A tyrosine on one of the target's helices sits beside a glutamate and an aspartate, offering a binder an aromatic ring and negative charge in one place. The target is an archease domain-containing protein from an unclassified member of candidate division Zixibacteria, and the binder is a helical minibinder of 93 residues. All structures and outcomes here are computed predictions, with nothing measured in an assay.

Target sequence: MPYKYTDIYSTADVGMIVTGRSLNELFADAALGLTEVVVDLEGLDDGRQIDIELEADSLDDLFFIWLSEVVYHKDADSFLVKKVNVNIETVGRIKLKAELYGDTIDPLRHTLKVDVKAVTLYRLKVEQINDHWRGEAVFDL

Starting binder: MSYFGKMSPEERRKVTEERLDRALEKAKKKGKEAVVIVRQARHLFFKSGEFFLAPEVAEPLIRFAEDPTLKNYKELDRAKLRVKREQRRAARQ

A model of the two together, with the target as the first chain:
């Protein structure tokens, strides 16, 4: 998997580290990594779609608001992300356009695990390492 | 002690909810990034609001509510984390 967790099953928070060959992959996999804290991805359909457009002054800020949107739609729209198409443009102000495909939370069909209450700014970072990208985030549970 | 600190917990919760609701209205005028940040703060308050009720959080919360930027949210988040750390330390005593 392109992501791993640190301090998994803490009563207070969980850390996530994600890697990708591109920013687009990094952001897509980060959304899936956040979702898999909440639910087993295998049981999700991808028949529901949400489109998101974001802008930010830095990659760190974009990463924060991106993951915060995933949490928001989980809570406000009962939306669990299964598949993500992301396009990030970094010329000028940083822009993200995404198509999120997923499912509506259903306790009878889904293996629900631990809720994510919020994305924190603690250790939140996006950085390029040689020929790949690394992201880190900590989620309040 | 600040005025917020003299309120009952119920009064603090009500005031905080009102501030975050007004912050959302301001964020709608600023743009999508501000809306996302305020929605996150408001959501966290409803899911786990005890740290938002600490007197030490009142000033950062007011600044964030009046000007919902990521910068002001970072200050609010830091104040919340300080309260969390102090409560963990006190519980160990």
């Amino acid at each position: 998997m392109p992501y791993k967790y640190t301090d998994i099953y803490s009563t207070a928070d969980v850390g996530m580290i994600v890697t990708g060959r591109s920013l687009n992959e990094l952001f897509a996999d980060a959304a899936l990594g956040l979702t898999e804290v909440v639910v087993d991805l295998e049981g999700l359909d991808d028949g529901r779609q949400i489109d998101i457009e974001l802008e930010a002054d830095s990659l760190d800020d974009l990463f924060f608001i991106w993951l915060s949107e995933v949490v928001y739609h989980k809570d406000a729209d009962s939306f669990l992300v299964k598949k993500v198409n992301v396009n990030i443009e970094t010329v000028g102000r940083i822009k993200l356009k995404a198509e999120l495909y997923g499912d509506t939370i259903d306790p009878l069909r889904h293996t629900l695990k631990v809720d994510v209450k919020a994305v924190t700014l603690y250790r939140l970072k996006v950085e390029q390492i040689n020929d790949h990208w690394r992201g880190e985030a900590v989620f309040d549970l | 002690m600040s005025y917020f600190g003299k309120m009952s917990p119920e009064e603090r919760r009500k005031v905080t909810e009102e501030r975050l609701d007004r912050a959302l209205e301001k964020a709608k005028k600023k743009g999508k990034e501000a809306v996302v940040i305020v929605r996150q703060a408001r959501h966290l308050f409803f899911k786990s609001g005890e740290f938002f009720l600490a007197p030490e959080v009142a000033e950062p919360l007011i600044r964030f509510a009046e000007d919902p930027t990521l910068k002001n949210y970072k200050e609010l988040d830091r104040a919340k984390l300080r309260v969390k750390r102090e409560q963990r330390r006190a519980a160990r005593q």

Each step makes one or more swaps in the reference, the best binder so far.

Would the binder bind better or worse after P55D? Its Pro55, in helix 3, has no lasting contact with the target.

Result: Neither, predicted binding is similar. The aspartate finds no partner either, and the reference stays.

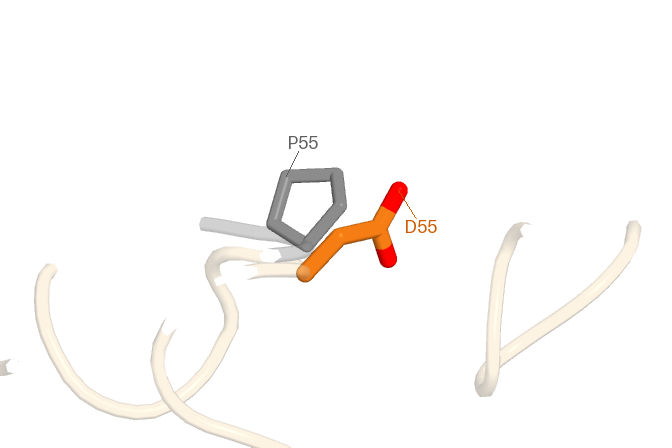
P55D, with the old side chain gray and the new one orange; target residues, blue in these close-ups, are too distant to appear. Here and below, any dashes link polar atoms that lie close in one sampled model; a bond that most other predictions lack is treated as absent in the text.

Up, down or flat: how do R39Y and H43F affect binding? On binder helix 2, Arg39 forms a salt bridge with target Glu69 and lies against Tyr72, while His43 hydrogen-bonds to target Asp75.

Result: Down, in the prediction, and the binder cannot be placed reliably. The new rings may suit this acidic patch poorly, though the blame cannot be divided.

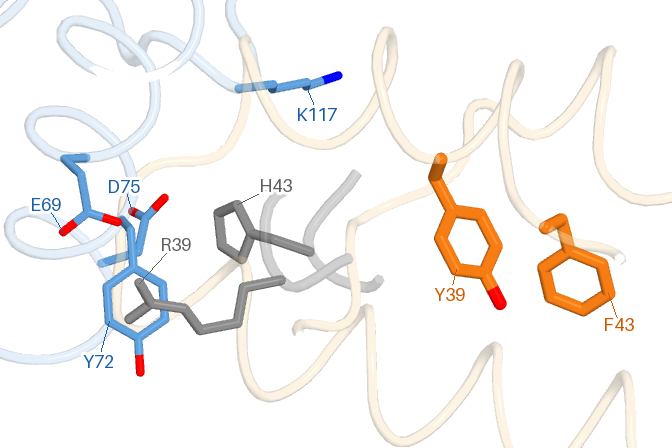
R39Y and H43F overlaid on the earlier pose, with target Glu69, Tyr72, Asp75 and Lys117.

Assume L70Y is introduced where binder Leu70, in helix 4, rests on target Asp61 and Phe64. Is binding predicted to drop?

Result: Yes, it is predicted to drop, with no dependable pose. Tyrosine may be too bulky for the space leucine fills.

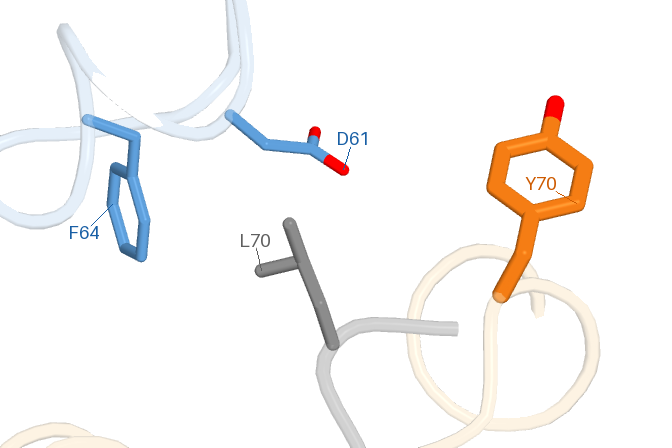
L70Y overlaid on the earlier pose, with target Asp61 and Phe64.

Is Q40S with K47R a downgrade from the reference? Binder Gln40 leans on target Ser68. Binder Lys47 pairs with target Asp75 and Asp115 and touches Lys117, close to the like charge of target Lys74.

Result: No, it is predicted to be a lateral move, and is not kept. Ser40 only grazes target Phe64 and Arg47 has no regular partner, suggesting that the old contacts are dispensable here.

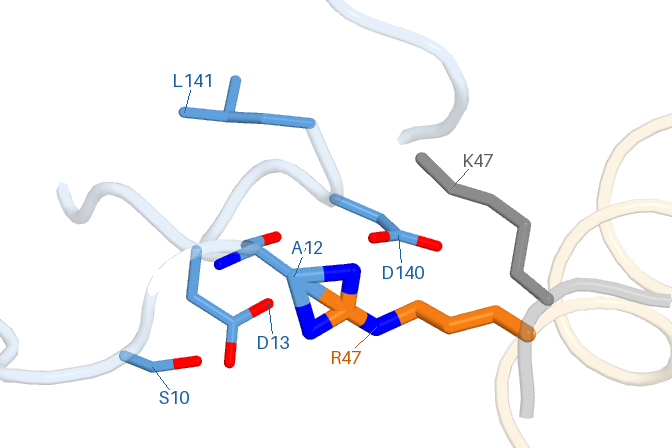
K47R with the old binder overlaid on the new pose, near target Ser10, Ala12, Asp13, Asp140 and Leu141.

Would binding be better or worse after K74I and K84I? On binder helix 4, Lys74 forms a salt bridge with target Asp61 and touches Leu121, while Lys84 just brushes target Ala12 and Asp140.

Result: Worse, by prediction, and the placement is uncertain. Losing the Asp61 charge pair is a plausible cause, but neither swap is tried alone.

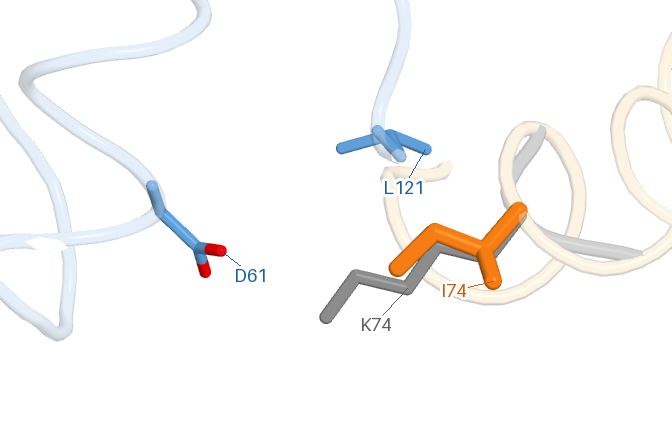
K74I overlaid on the earlier pose, with target Asp61 and Leu121.

Do R39I and Q40N send binding up, down or leave it flat? Binder Arg39 meets target Glu69 and Tyr72, and binder Gln40 meets target Ser68.

Result: Down, as modelled, with no trustworthy pose. Isoleucine cannot make a salt bridge, which may matter, although the asparagine could also contribute.

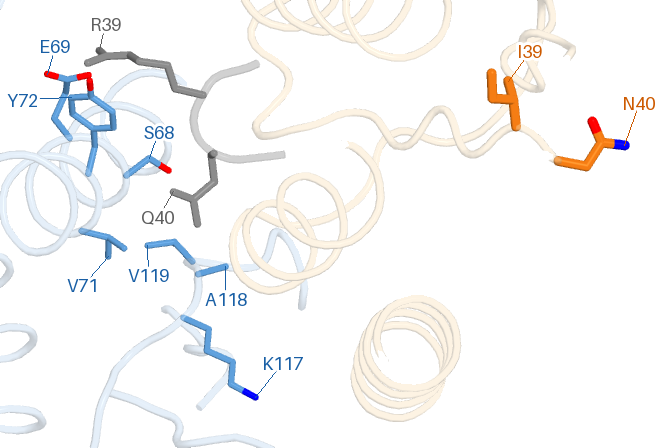
R39I and Q40N overlaid on the earlier pose, with target residues including Ser68, Glu69 and Tyr72.

Suppose L70Q and Y73D are made together. Binder Leu70 and Tyr73 both press on target Phe64, and also touch Asp61 and Leu121 respectively. Is binding predicted to drop?

Result: Yes, a drop is predicted, and no clear pose emerges. Two polar side chains probably cover this hydrophobic patch poorly.

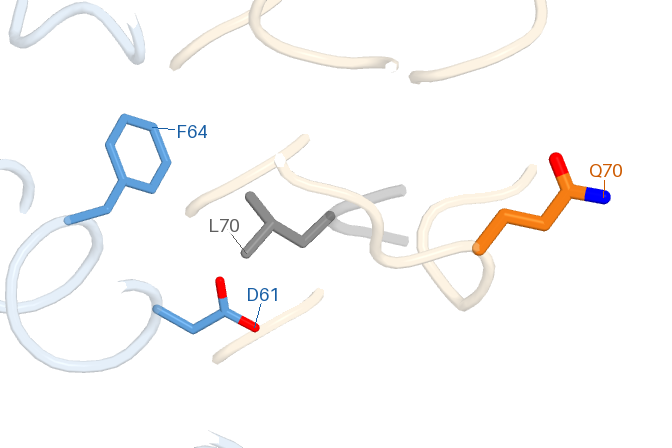
L70Q overlaid on the earlier pose, with target Asp61 and Phe64.

Should L24Q with L81E count as a downgrade? Neither binder leucine, in helices 1 and 4 respectively, is in regular contact with the target.

Result: No, it is a predicted upgrade and becomes the reference. The new residues make no steady contact either, and binder Lys47 loses its salt bridge to target Asp115, so the contacts do not explain the gain.

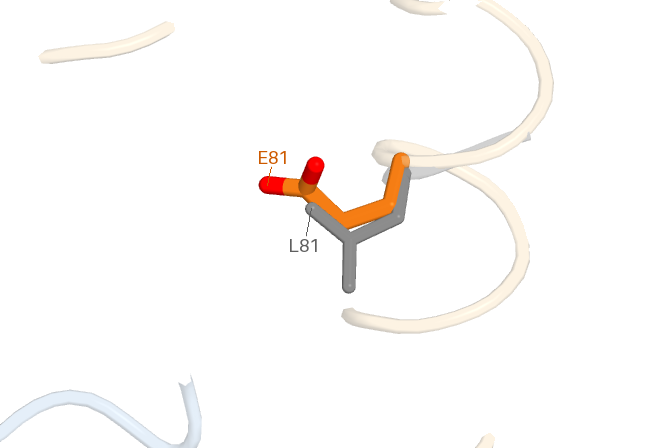
L81E with the old binder overlaid on the new pose, and no target residue near enough to draw.

Would the binder fare better or worse after R39K? In the new reference, its Arg39 sits differently, pairing with target Asp75 and hydrogen-bonding to the backbone of target Lys117.

Result: Better, according to the prediction, and Lys39 is carried forward. It keeps the Asp75 salt bridge without the backbone bond. Its smaller charged tip may fit this spot more easily.

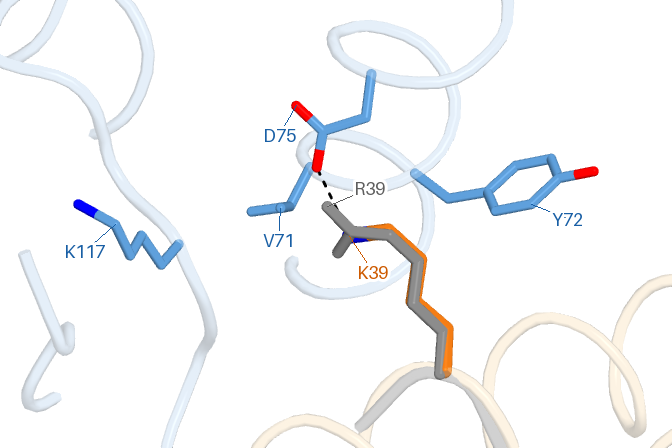
R39K beside target Val71, Tyr72, Asp75 and Lys117.

Up, down or flat for E33L? Binder Glu33, in helix 2, lies against target Ile65.

Result: Sharply down, as computed. Leu33 only skims target Glu55 and Arg93, the binder shifts, and its Lys32 loses target Glu69, Tyr72 and His73. Despite some new contacts elsewhere, leucine appears to put the helix in a poorer position.

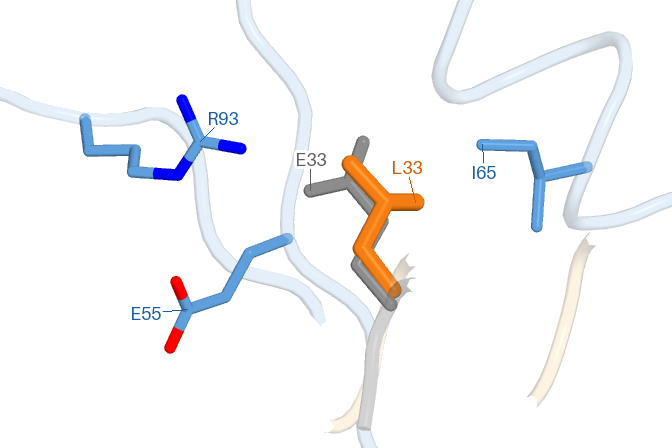
E33L with the old binder overlaid on the new pose, near target Glu55, Ile65 and Arg93.

Assume L70I is introduced. Binder Leu70 now nestles against target Asp61, Phe64 and Ile65. Is binding predicted to drop?

Result: Yes, it is predicted to drop steeply. The pose changes, and Ile70 keeps Asp61 and Ile65 but loses Phe64. With tyrosine also faring poorly, the position seems to need leucine's particular shape.

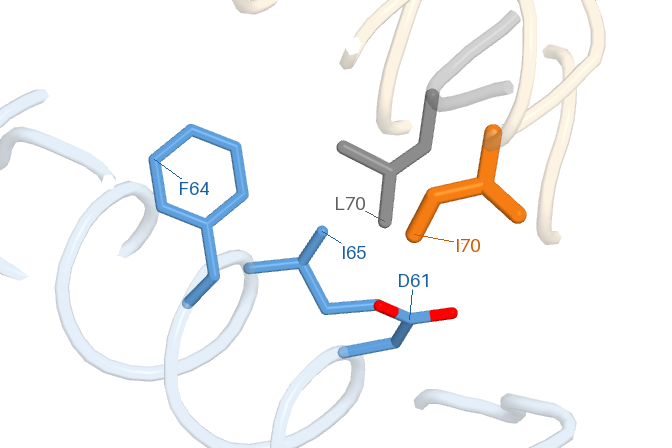
L70I beside target Asp61, Phe64 and Ile65.

Is K39R with H43N a downgrade? Binder Lys39 pairs with target Asp75, while binder His43 touches target Lys117 and Ala118 and hydrogen-bonds to Asp140.

Result: Yes, a large predicted downgrade. Arg39 turns to target Glu69 and Tyr72, Asn43 bonds to Asp75, and binder Lys32 loses target His73. This resembles the starting arrangement. Arginine alone already trails lysine, so the cost of H43N is unclear.

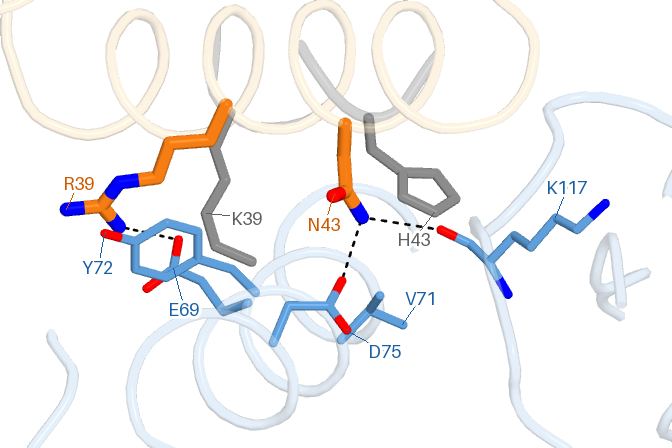
K39R and H43N with the old binder overlaid on the new pose, near target Glu69, Tyr72, Asp75 and Lys117.

Would binding be better or worse after V35K? Binder Val35, in helix 2, sits against the ring of target Tyr72.

Result: Much worse, the prediction says. Lys35 has no stable partner and the pose moves. Binder Lys74 gains target Leu121, but binder Lys32 loses Glu69, Tyr72 and His73. A compact nonpolar group on the ring probably helps seat the helix.

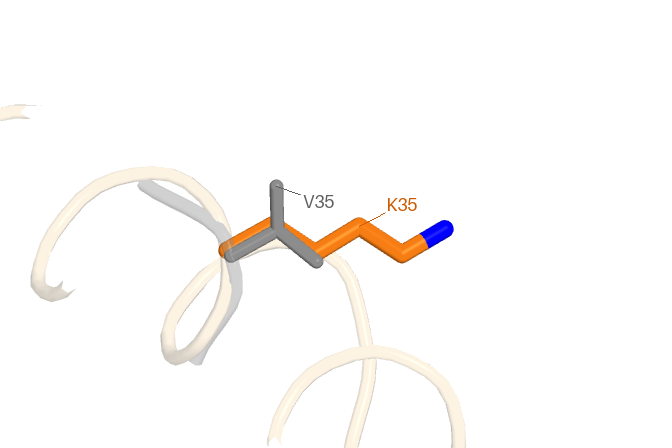
V35K with the old binder overlaid on the new pose, and no target residue within drawing range.

Up, down or flat with K32N and K47V? Binder Lys32 pairs with target Glu69, lies along Tyr72 and hydrogen-bonds to His73. Binder Lys47 now pairs with target Asp140.

Result: Far down, in the model. Asn32 bonds to the backbone of target Glu53, and Val47 has no lasting contact. The binder slides, forming other salt bridges but pulling its Val35 off Tyr72. Either lost lysine could be responsible.

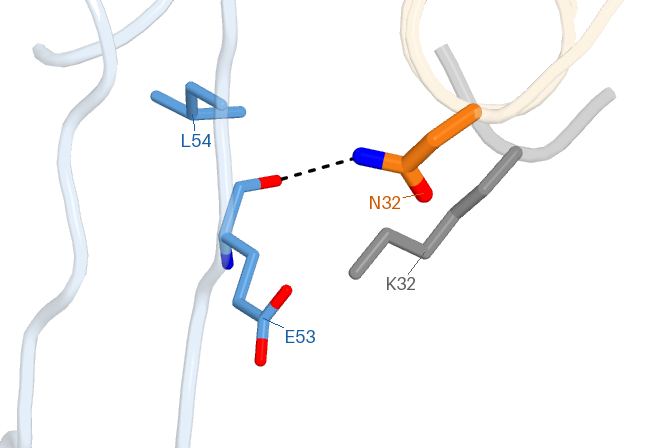
K32N with the old binder overlaid on the new pose, near target Glu53 and Leu54.

Suppose K39N replaces binder Lys39, the partner of target Asp75. Is binding predicted to drop?

Result: Yes, it is expected to fall. Asn39 hardly reaches target Tyr72 and makes no salt bridge, which suggests that length and positive charge matter here.

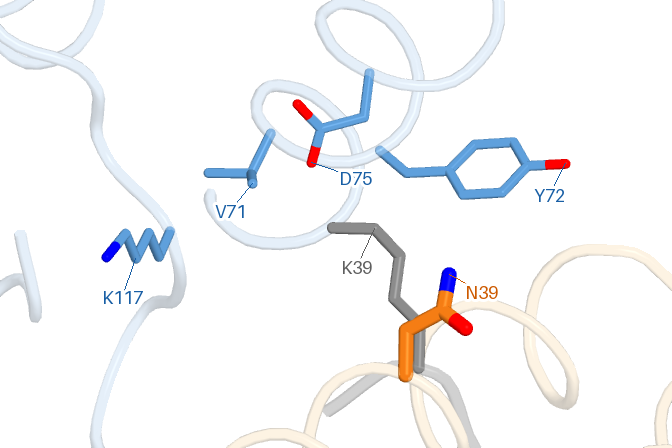
K39N beside target Val71, Tyr72, Asp75 and Lys117.

Is Q40N with G49R a downgrade? Binder Gln40 touches target Phe64 and Ser68 and hydrogen-bonds to the backbone of Val119. Binder Gly49, also in helix 2, has no steady partner.

Result: No, it is a predicted upgrade, and both swaps are kept. Asn40 hydrogen-bonds to target Ser68, binder Lys74 gains target Leu121, and Arg49 makes no lasting contact. The new bond may help, but neither swap can claim the credit, and Q40N is also part of the earlier losing pair with R39I.

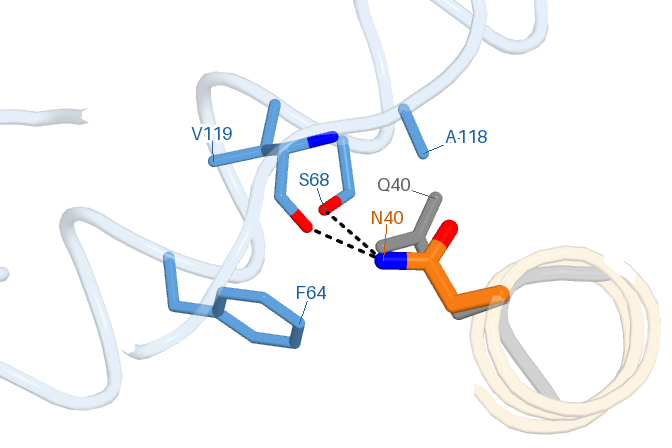
Q40N beside target Phe64, Ser68, Ala118 and Val119.

This design is the best overall. It carries L24Q, R39K, Q40N, G49R and L81E, has a confidently modelled interface, and is predicted to bind far better than the start.

Final binder: MSYFGKMSPEERRKVTEERLDRAQEKAKKKGKEAVVIVKNARHLFFKSREFFLAPEVAEPLIRFAEDPTLKNYKELDRAKERVKREQRRAARQ

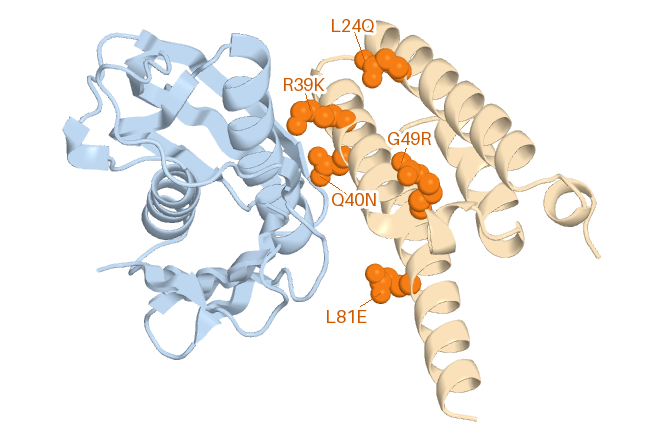
The final complex, with the target pale blue, the binder pale orange and the changed side chains as orange spheres.

What does this target want from a binder? On helix 2, the predictions favor lysines at 32 and 39, facing target Glu69 and Asp75, with a compact Val35 on Tyr72 between them and Glu33 against Ile65. The best design also sets Asn40 on target Ser68, and His43 and Lys47 at Asp140, though these positions and 32 are varied only in pairs.

On helix 4, they favor leucine at 70, fitted against target Asp61, Phe64 and Ile65. Paired swaps also support keeping aromatic Tyr73 over target Phe64 and Leu121, and positive Lys74 at Asp61. Polar residues at binder 24 and 81 are favored together, for reasons the interface does not reveal.

The predictions argue against reshaping Leu70, putting lysine at 35 or leucine at 33, and removing the charge at 39. Even conservative swaps can matter, and several of the largest predicted losses come with binder Lys32 leaving its place beside target Tyr72 and His73.